# Tuning a minibinder for a LamG domain-containing protein

The target is a LamG domain-containing protein: MQEMLLGGLDVNYMIARLQKYGPITKGPALVVGSETTTGKGSLDFPNNANAFIKIGDGLPVPTRIGNTTNFYLDTYVKLRSTGAQMLLGNLKNSDGTGSYWVTLNNTFQVASQISIDGYDTTGVVQRFRFGTGALPINTWLHLRLERVGTQLKFFINGAQVGATQTMTKGFGGSAANQLYVGKSSDNAFLLNGLIDDFYFEVG

The starting minibinder: AIESLFFFAGYSPDTDPDAISEEDLRQMFAALMGIDPTEPEDEAFFEEFVALVRRLGSKDSEPFLALRERHAEERAARAAR

Modelled complex:
Amino acid sequence: MQEMLLGGLDVNYMIARLQKYGPITKGPALVVGSETTTGKGSLDFPNNANAFIKIGDGLPVPTRIGNTTNFYLDTYVKLRSTGAQMLLGNLKNSDGTGSYWVTLNNTFQVASQISIDGYDTTGVVQRFRFGTGALPINTWLHLRLERVGTQLKFFINGAQVGATQTMTKGFGGSAANQLYVGKSSDNAFLLNGLIDDFYFEVG
Amino acid sequence: AIESLFFFAGYSPDTDPDAISEEDLRQMFAALMGIDPTEPEDEAFFEEFVALVRRLGSKDSEPFLALRERHAEERAARAAR
């Protein structure tokens, strides 16, 4: 058998899609996942601060969610734990303004399956939460969080979860120019699971 | 720093650490350790976490990360028995 077909999954497709937002850094503990639900390959985030994807190098990039900007986050996940885990985000932009982050199983204030939090374009904290309780573990889930116009929606396996929420403002200051997948920038909220077919689009 | 834990719990990075509720401290501990919130809590490690929060606030991440590494090592050692 071919070594690529036996020994690993090809994850370059996820990196290629993200490179339009700047250089991509993979943390040294991030490994190719042992399984893939899409057949395209997955990444394993083994609850380790050195397992992450960093998008961008601190230069201005178009990852800012503006007031009128649509955005789409779509991925398959297979989680090993129900703790709060960072899917995508950063605490601050490189210019020190607040950024945004998308969290799985956020339990703060009220438990949710997915949340997006951040400092809006006026510097005010906004928090949006969908679903109740934690996401199921040890099973592949297709997650989608999107804003079209002002309507923010969350889907699991194609079915909407929670009510549509109105999100009239974006997040961050002049640019959201470094984002992490799999941890917060201060090494908390570690992802423990697999990500497959990660898709992130702003605008 | 552990500013993300303060932010998610609804506190500013300059919040008086003594004002943080025990429920919020337990949520912050679970998030830092990457544990399932339904698992039995390790009270000795939680007490160390609270002491660090009281002493350092959000400012110095290194002691918190060291505590997490010790917690992970203890869990691994327990599982190996």
């Amino acid at each position: 058998m071919q070594e690529m077909l036996l020994g690993g999954l090809d994850v370059n497709y996820m990196i290629a899609r993200l490179q339009k937002y700047g250089p991509i850094t993979k943390g040294p503990a991030l490994v190719v996942g042992s399984e893939t639900t899409t057949g395209k390959g997955s990444l394993d985030f083994p609850n380790n601060a050195n397992a992450f994807i960093k998008i961008g190098d601190g230069l201005p990039v178009p990852t800012r969610i503006g007031n009128t900007t649509n955005f789409y986050l779509d991925t398959y996940v297979k989680l090993r734990s129900t703790g709060a885990q960072m899917l995508l985000g950063n605490l601050k932009n490189s210019d020190g303004t607040g950024s945004y982050w998308v969290t799985l199983n956020n339990t703060f204030q009220v438990a949710s399956q997915i949340s997006i939090d951040g400092y809006d374009t006026t510097g005010v904290v906004q928090r949006f939460r969908f679903g109740t309780g934690a996401l199921p573990i040890n099973t592949w889930l297709h997650l989608r969080l999107e804003r079209v116009g002002t309507q923010l929606k969350f889907f699991i396996n194609g079915a909407q979860v929670g009510a549509t929420q109105t999100m009239t403002k974006g997040f961050g200051g002049s640019a959201a120019n470094q984002l992490y997948v799999g941890k917060s920038s201060d090494n908390a909220f570690l992802l423990n699971g697999l990500i497959d077919d990660f898709y992130f689009e702003v605008g | 720093a552990i500013e993300s834990l303060f932010f998610f719990a609804g506190y500013s990075p300059d919040t008086d650490p003594d004002a943080i509720s025990e429920e919020d401290l337990r949520q912050m501990f679970a998030a830092l350790m990457g544990i399932d919130p339904t698992e039995p809590e390790d009270e000795a490690f939680f007490e160390e976490f609270v002491a660090l929060v009281r002493r350092l606030g959000s400012k110095d991440s290194e002691p918190f990360l060291a505590l997490r590494e010790r917690h992970a090592e203890e869990r691994a050692a327990r599982a190996a028995r």

All structures and binding changes here are computed predictions, not measurements.

## 1. F7H

Where does F7H stand relative to the starting design? Far behind in predicted binding.

The binder's F7, in helix 1, rests against target W101, D117, G118, Y119, V125 and R127, with a backbone hydrogen bond to R127. With histidine, no reliable binding arrangement emerges. In this setting, the smaller, more polar ring probably cannot replace that broad packing.

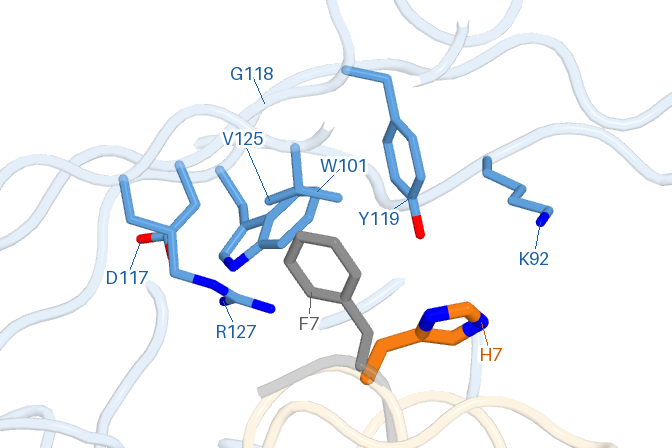
F7H near target W101, Y119 and R127, with the old side chain gray, the new one orange and target residues blue. The close-ups each come from a single predicted structure, whose polar contacts are dashed; the text goes by what most predictions agree on, which may be fewer bonds.

## 2. F7H/F8H/Q27L

Should you prioritize F7H/F8H/Q27L? No, predicted binding falls sharply from the start.

Alongside F7, this replaces F8, which nestles among target M86, W101, F108 and F189, and helix 2's Q27, which meets target T107 and F108. The binder can no longer be placed with confidence. Losing both hydrophobic rings is a plausible cause, though the substitutions cannot be judged separately here.

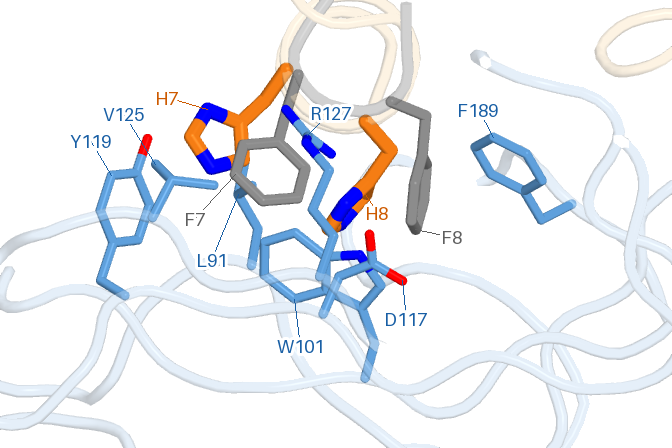
F7H and F8H overlaid on the earlier pose, near target W101, Y119 and F189.

## 3. D36H

Does D36H outperform the starting design? No, it is predicted to bind far worse.

D36, in a binder loop, only grazes target T82 and G83. Histidine removes a negative charge and adds bulk, and the complex becomes uncertain. Such faint contacts do not explain the loss.

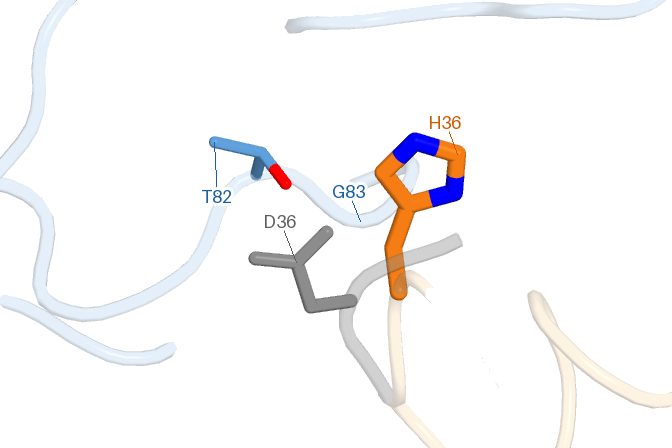
D36H overlaid on the earlier pose, beside target T82 and G83.

## 4. E3R/S4N/M33L

Which way does predicted affinity move with E3R/S4N/M33L? Downward.

In helix 1, E3 and S4 both hydrogen-bond to target D186. R3 makes no lasting contact, and N4 leans on target L91 and D186 without those bonds. Position 33, in helix 2, skims target N47 either way. Packing with target V125, N187 and A188 also disappears, so the lost bonds may have helped seat the binder.

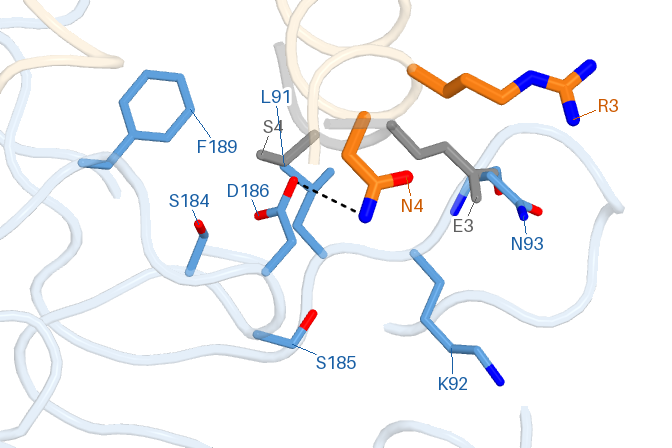
E3R and S4N near target L91, S184 and D186.

## 5. A1R/E3L/F8P

Is A1R/E3L/F8P a stronger or weaker binder than the start? Much weaker, by prediction.

The binder's A1 brushes target D186, while E3 and F8 make backbone hydrogen bonds to target D186 and Q109, respectively. The variant finds no convincing fit. Proline removes the aromatic ring and may distort helix 1, making it a likely but unproven culprit.

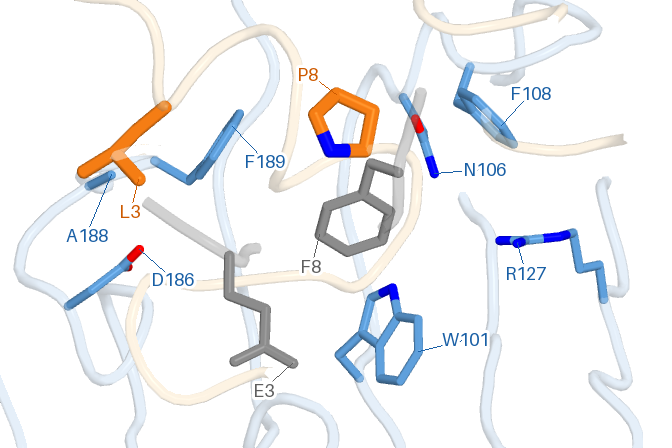
E3L and F8P near target W101, F108 and D186.

## 6. F8W/I35M

Where does F8W/I35M land? Far behind the start in computed binding.

The binder's loop residue I35 has only a glancing contact with target G83, whereas F8 is surrounded by hydrophobic side chains. Tryptophan may be too bulky there, but without a dependable structure its effect cannot be separated from I35M's.

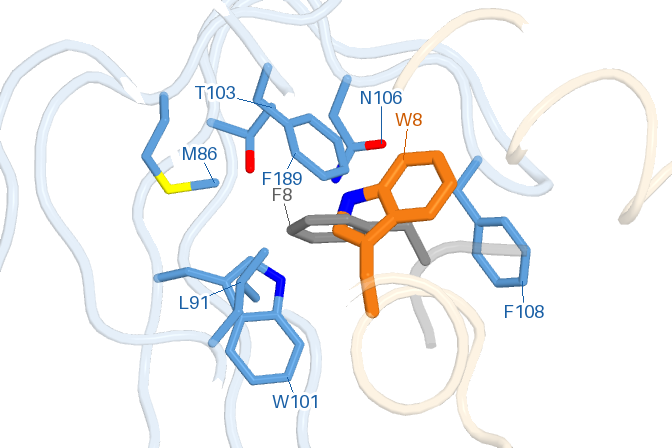
F8W among target M86, W101, F108 and F189.

## 7. F8Y/D36Y

Does F8Y/D36Y deserve priority over the start? No, expected binding drops.

The binder's Y8 keeps the phenylalanine's contacts, while Y36 has no stable partner. A9 gains a backbone hydrogen bond to target Q109, but helix 4 loses packing against target N187 and L190. The added hydroxyl at position 8 may suit its greasy surroundings poorly, although D36Y could also be responsible.

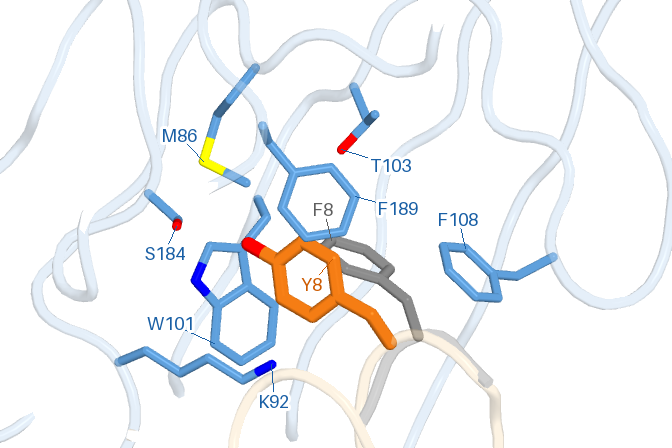
F8Y beside target M86, W101, F108 and F189.

## 8. S4A/F7Q

Does S4A/F7Q beat the starting design? No, its modelled binding is far poorer.

Alanine lacks the hydroxyl that S4 offers target D186, and glutamine lacks the ring that F7 lays against target W101 and Y119. Either loss could explain why no clear binding mode appears.

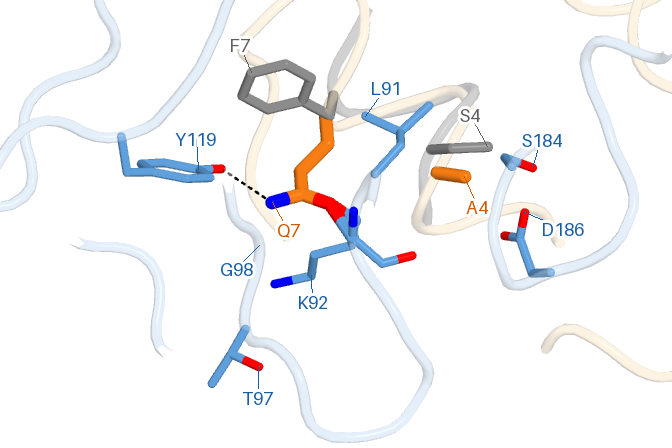
S4A and F7Q near target L91, Y119 and D186.

## 9. Q27L

Which way does Q27L alone move predicted affinity? Upward, making this the best design so far.

The binder's L27 touches target T107 and F108 just as glutamine did, and its P37 now reaches T107 too. A nonpolar side chain probably suits the F108 ring better. Q27L carries forward; in design 2, the accompanying histidines apparently masked its benefit.

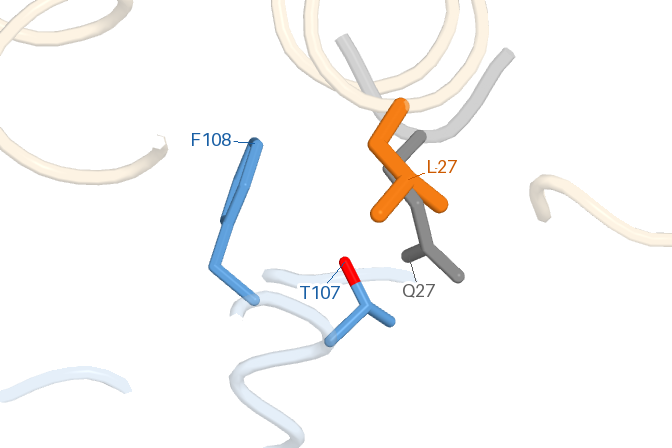
Q27L beside target T107 and F108.

## 10. F7H

With L27 in place, does F7H make a stronger or weaker binder? A much weaker one, in the prediction.

F7 still lies against the target surface around W101, Y119 and R127, and histidine again leaves the binder's placement unresolved. The improvement in helix 2 does not appear to compensate.

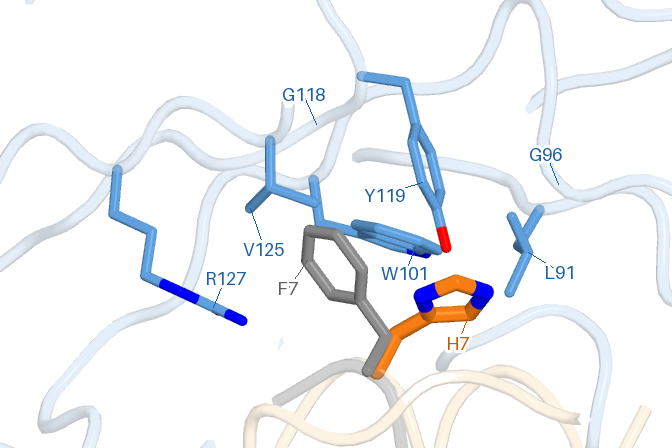
F7H overlaid on the earlier pose, near target W101, Y119 and R127.

## 11. I2R/M28T

How does I2R/M28T compare with the best design so far? It trails in predicted binding.

Near the binder's N-terminus, position 2 loses its light touch on target D186. In helix 2, M28 sat against target F108, but T28 merely skims target V11, Y13 and A16 as the binder docks differently. Short, polar threonine may be unable to hold F108, though I2R is not ruled out.

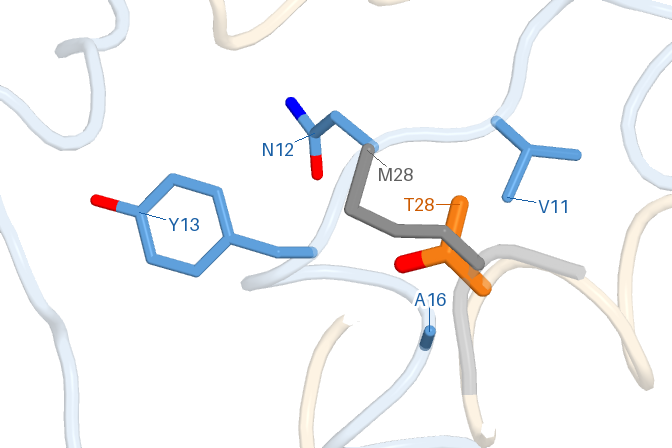
M28T near target V11, Y13 and A16, with the old binder overlaid on the new pose.

## 12. F8M/L65F

Should F8M/L65F move up your list? Yes, predicted binding rises, and both substitutions join Q27L.

The binder's M8 retains target W101, T103, F108 and F189 and the backbone bond to Q109, exchanging M86 and N106 for L91. In helix 4, F65 settles against target N187, which leucine only brushed. Meanwhile, binder F7 loses its backbone bond to target R127. The gain may reflect methionine's flexibility, the larger surface of F65, or both.

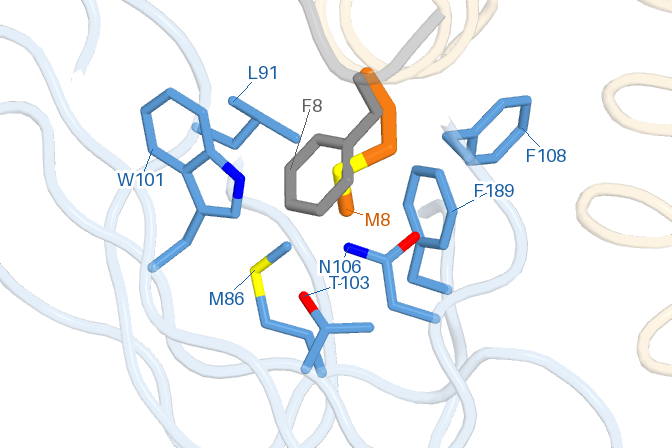
F8M among target L91, W101, F108 and F189.

## 13. E3S/F7H/D36H

Does E3S/F7H/D36H outperform the best design so far? Yes, it is predicted to bind better, and all three substitutions are kept.

Binder E3 had drifted to the edge of target D186; S3 restores the backbone hydrogen bond. D36 rested on target T82, whereas H36 makes a backbone bond to it and contacts target T107. Binder M8 and P37 lose contact with target L91 and T107, respectively.

Before this step, F7 had already left its original site for target L91 and S94. With less packing to sacrifice, histidine may now be affordable, and it hydrogen-bonds to target Y119. F7H and D36H each hurt alone earlier, so context seems to matter, but no single substitution can take the credit.

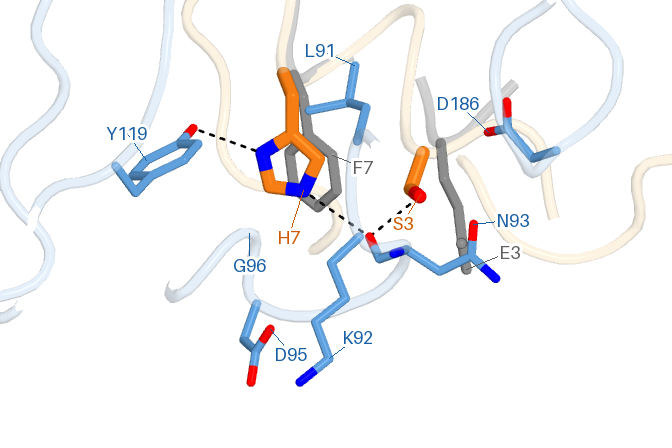
E3S and F7H near target L91, Y119 and D186.

## 14. M8Y

Where does M8Y send computed affinity? Steeply downward, so M8 stays.

Methionine fits among target W101, T103, F108 and F189, while tyrosine yields no trustworthy complex. A rigid ring with a polar tip probably fits less well here, consistent with design 7.

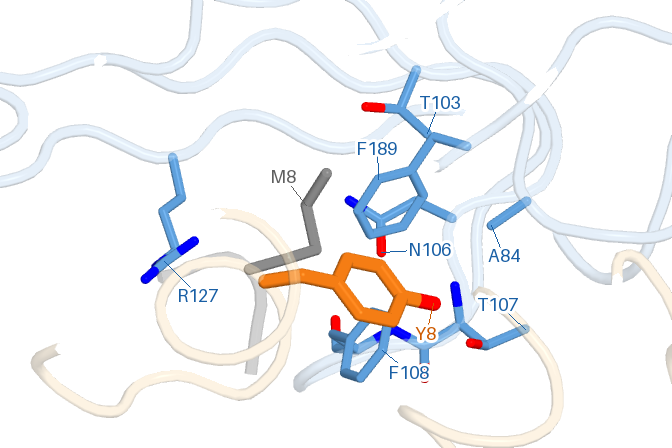
M8Y overlaid on the earlier pose, near target T103, F108 and F189.

## 15. A31Y

Is A31Y stronger or weaker than the best design so far? Far weaker in modelled binding.

In helix 2, A31 sits against target F108 and F189. Tyrosine keeps both, reaches target A84 and hydrogen-bonds to target T107. However, binder H36 loses its T82 bond and T107 packing, meeting target G83 instead. The large ring may displace that loop, costing more than the new contacts repay.

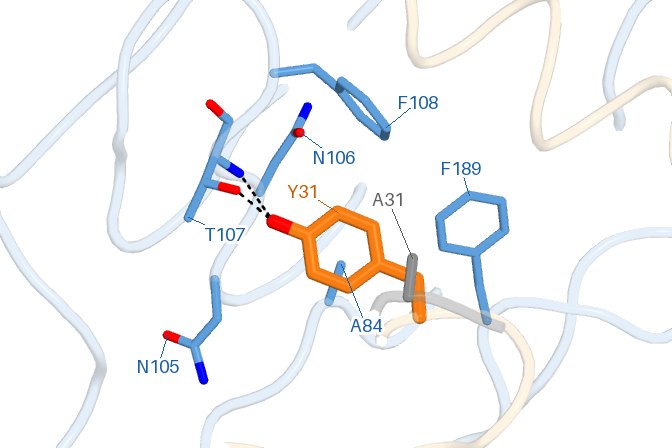
A31Y near target A84, T107, F108 and F189.

## What this target wants

The best design overall is design 13, carrying E3S/F7H/F8M/Q27L/D36H/L65F. It has a confidently modelled interface and is predicted to bind far better than the start.

Its sequence: AISSLFHMAGYSPDTDPDAISEEDLRLMFAALMGIHPTEPEDEAFFEEFVALVRRLGSKDSEPFFALRERHAEERAARAAR

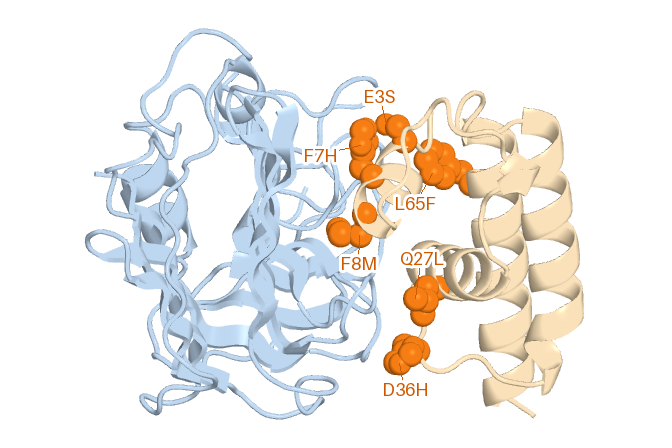
The final complex, with the target pale blue, the binder pale orange and side chains changed from the start as orange spheres.

The predictions favor nonpolar side chains against the target's aromatic patch of W101, F108 and F189: methionine at binder positions 8 and 28, leucine at 5 and 27, and small alanine at 9 and 31. Around that core, they favor hydrogen bonds from binder S3 and S4 to target D186, H7 to target Y119, and H36 to target T82. The binder's F65 and R68 hold the edge at target N187.

They disfavor tyrosine at binder positions 8 and 31. With less certainty, because other substitutions came along, they also discourage histidine, proline or tryptophan at 8, threonine at 28, and replacing S4. Histidines at 7 and 36 are favored only in the final combination, so avoid transplanting either alone.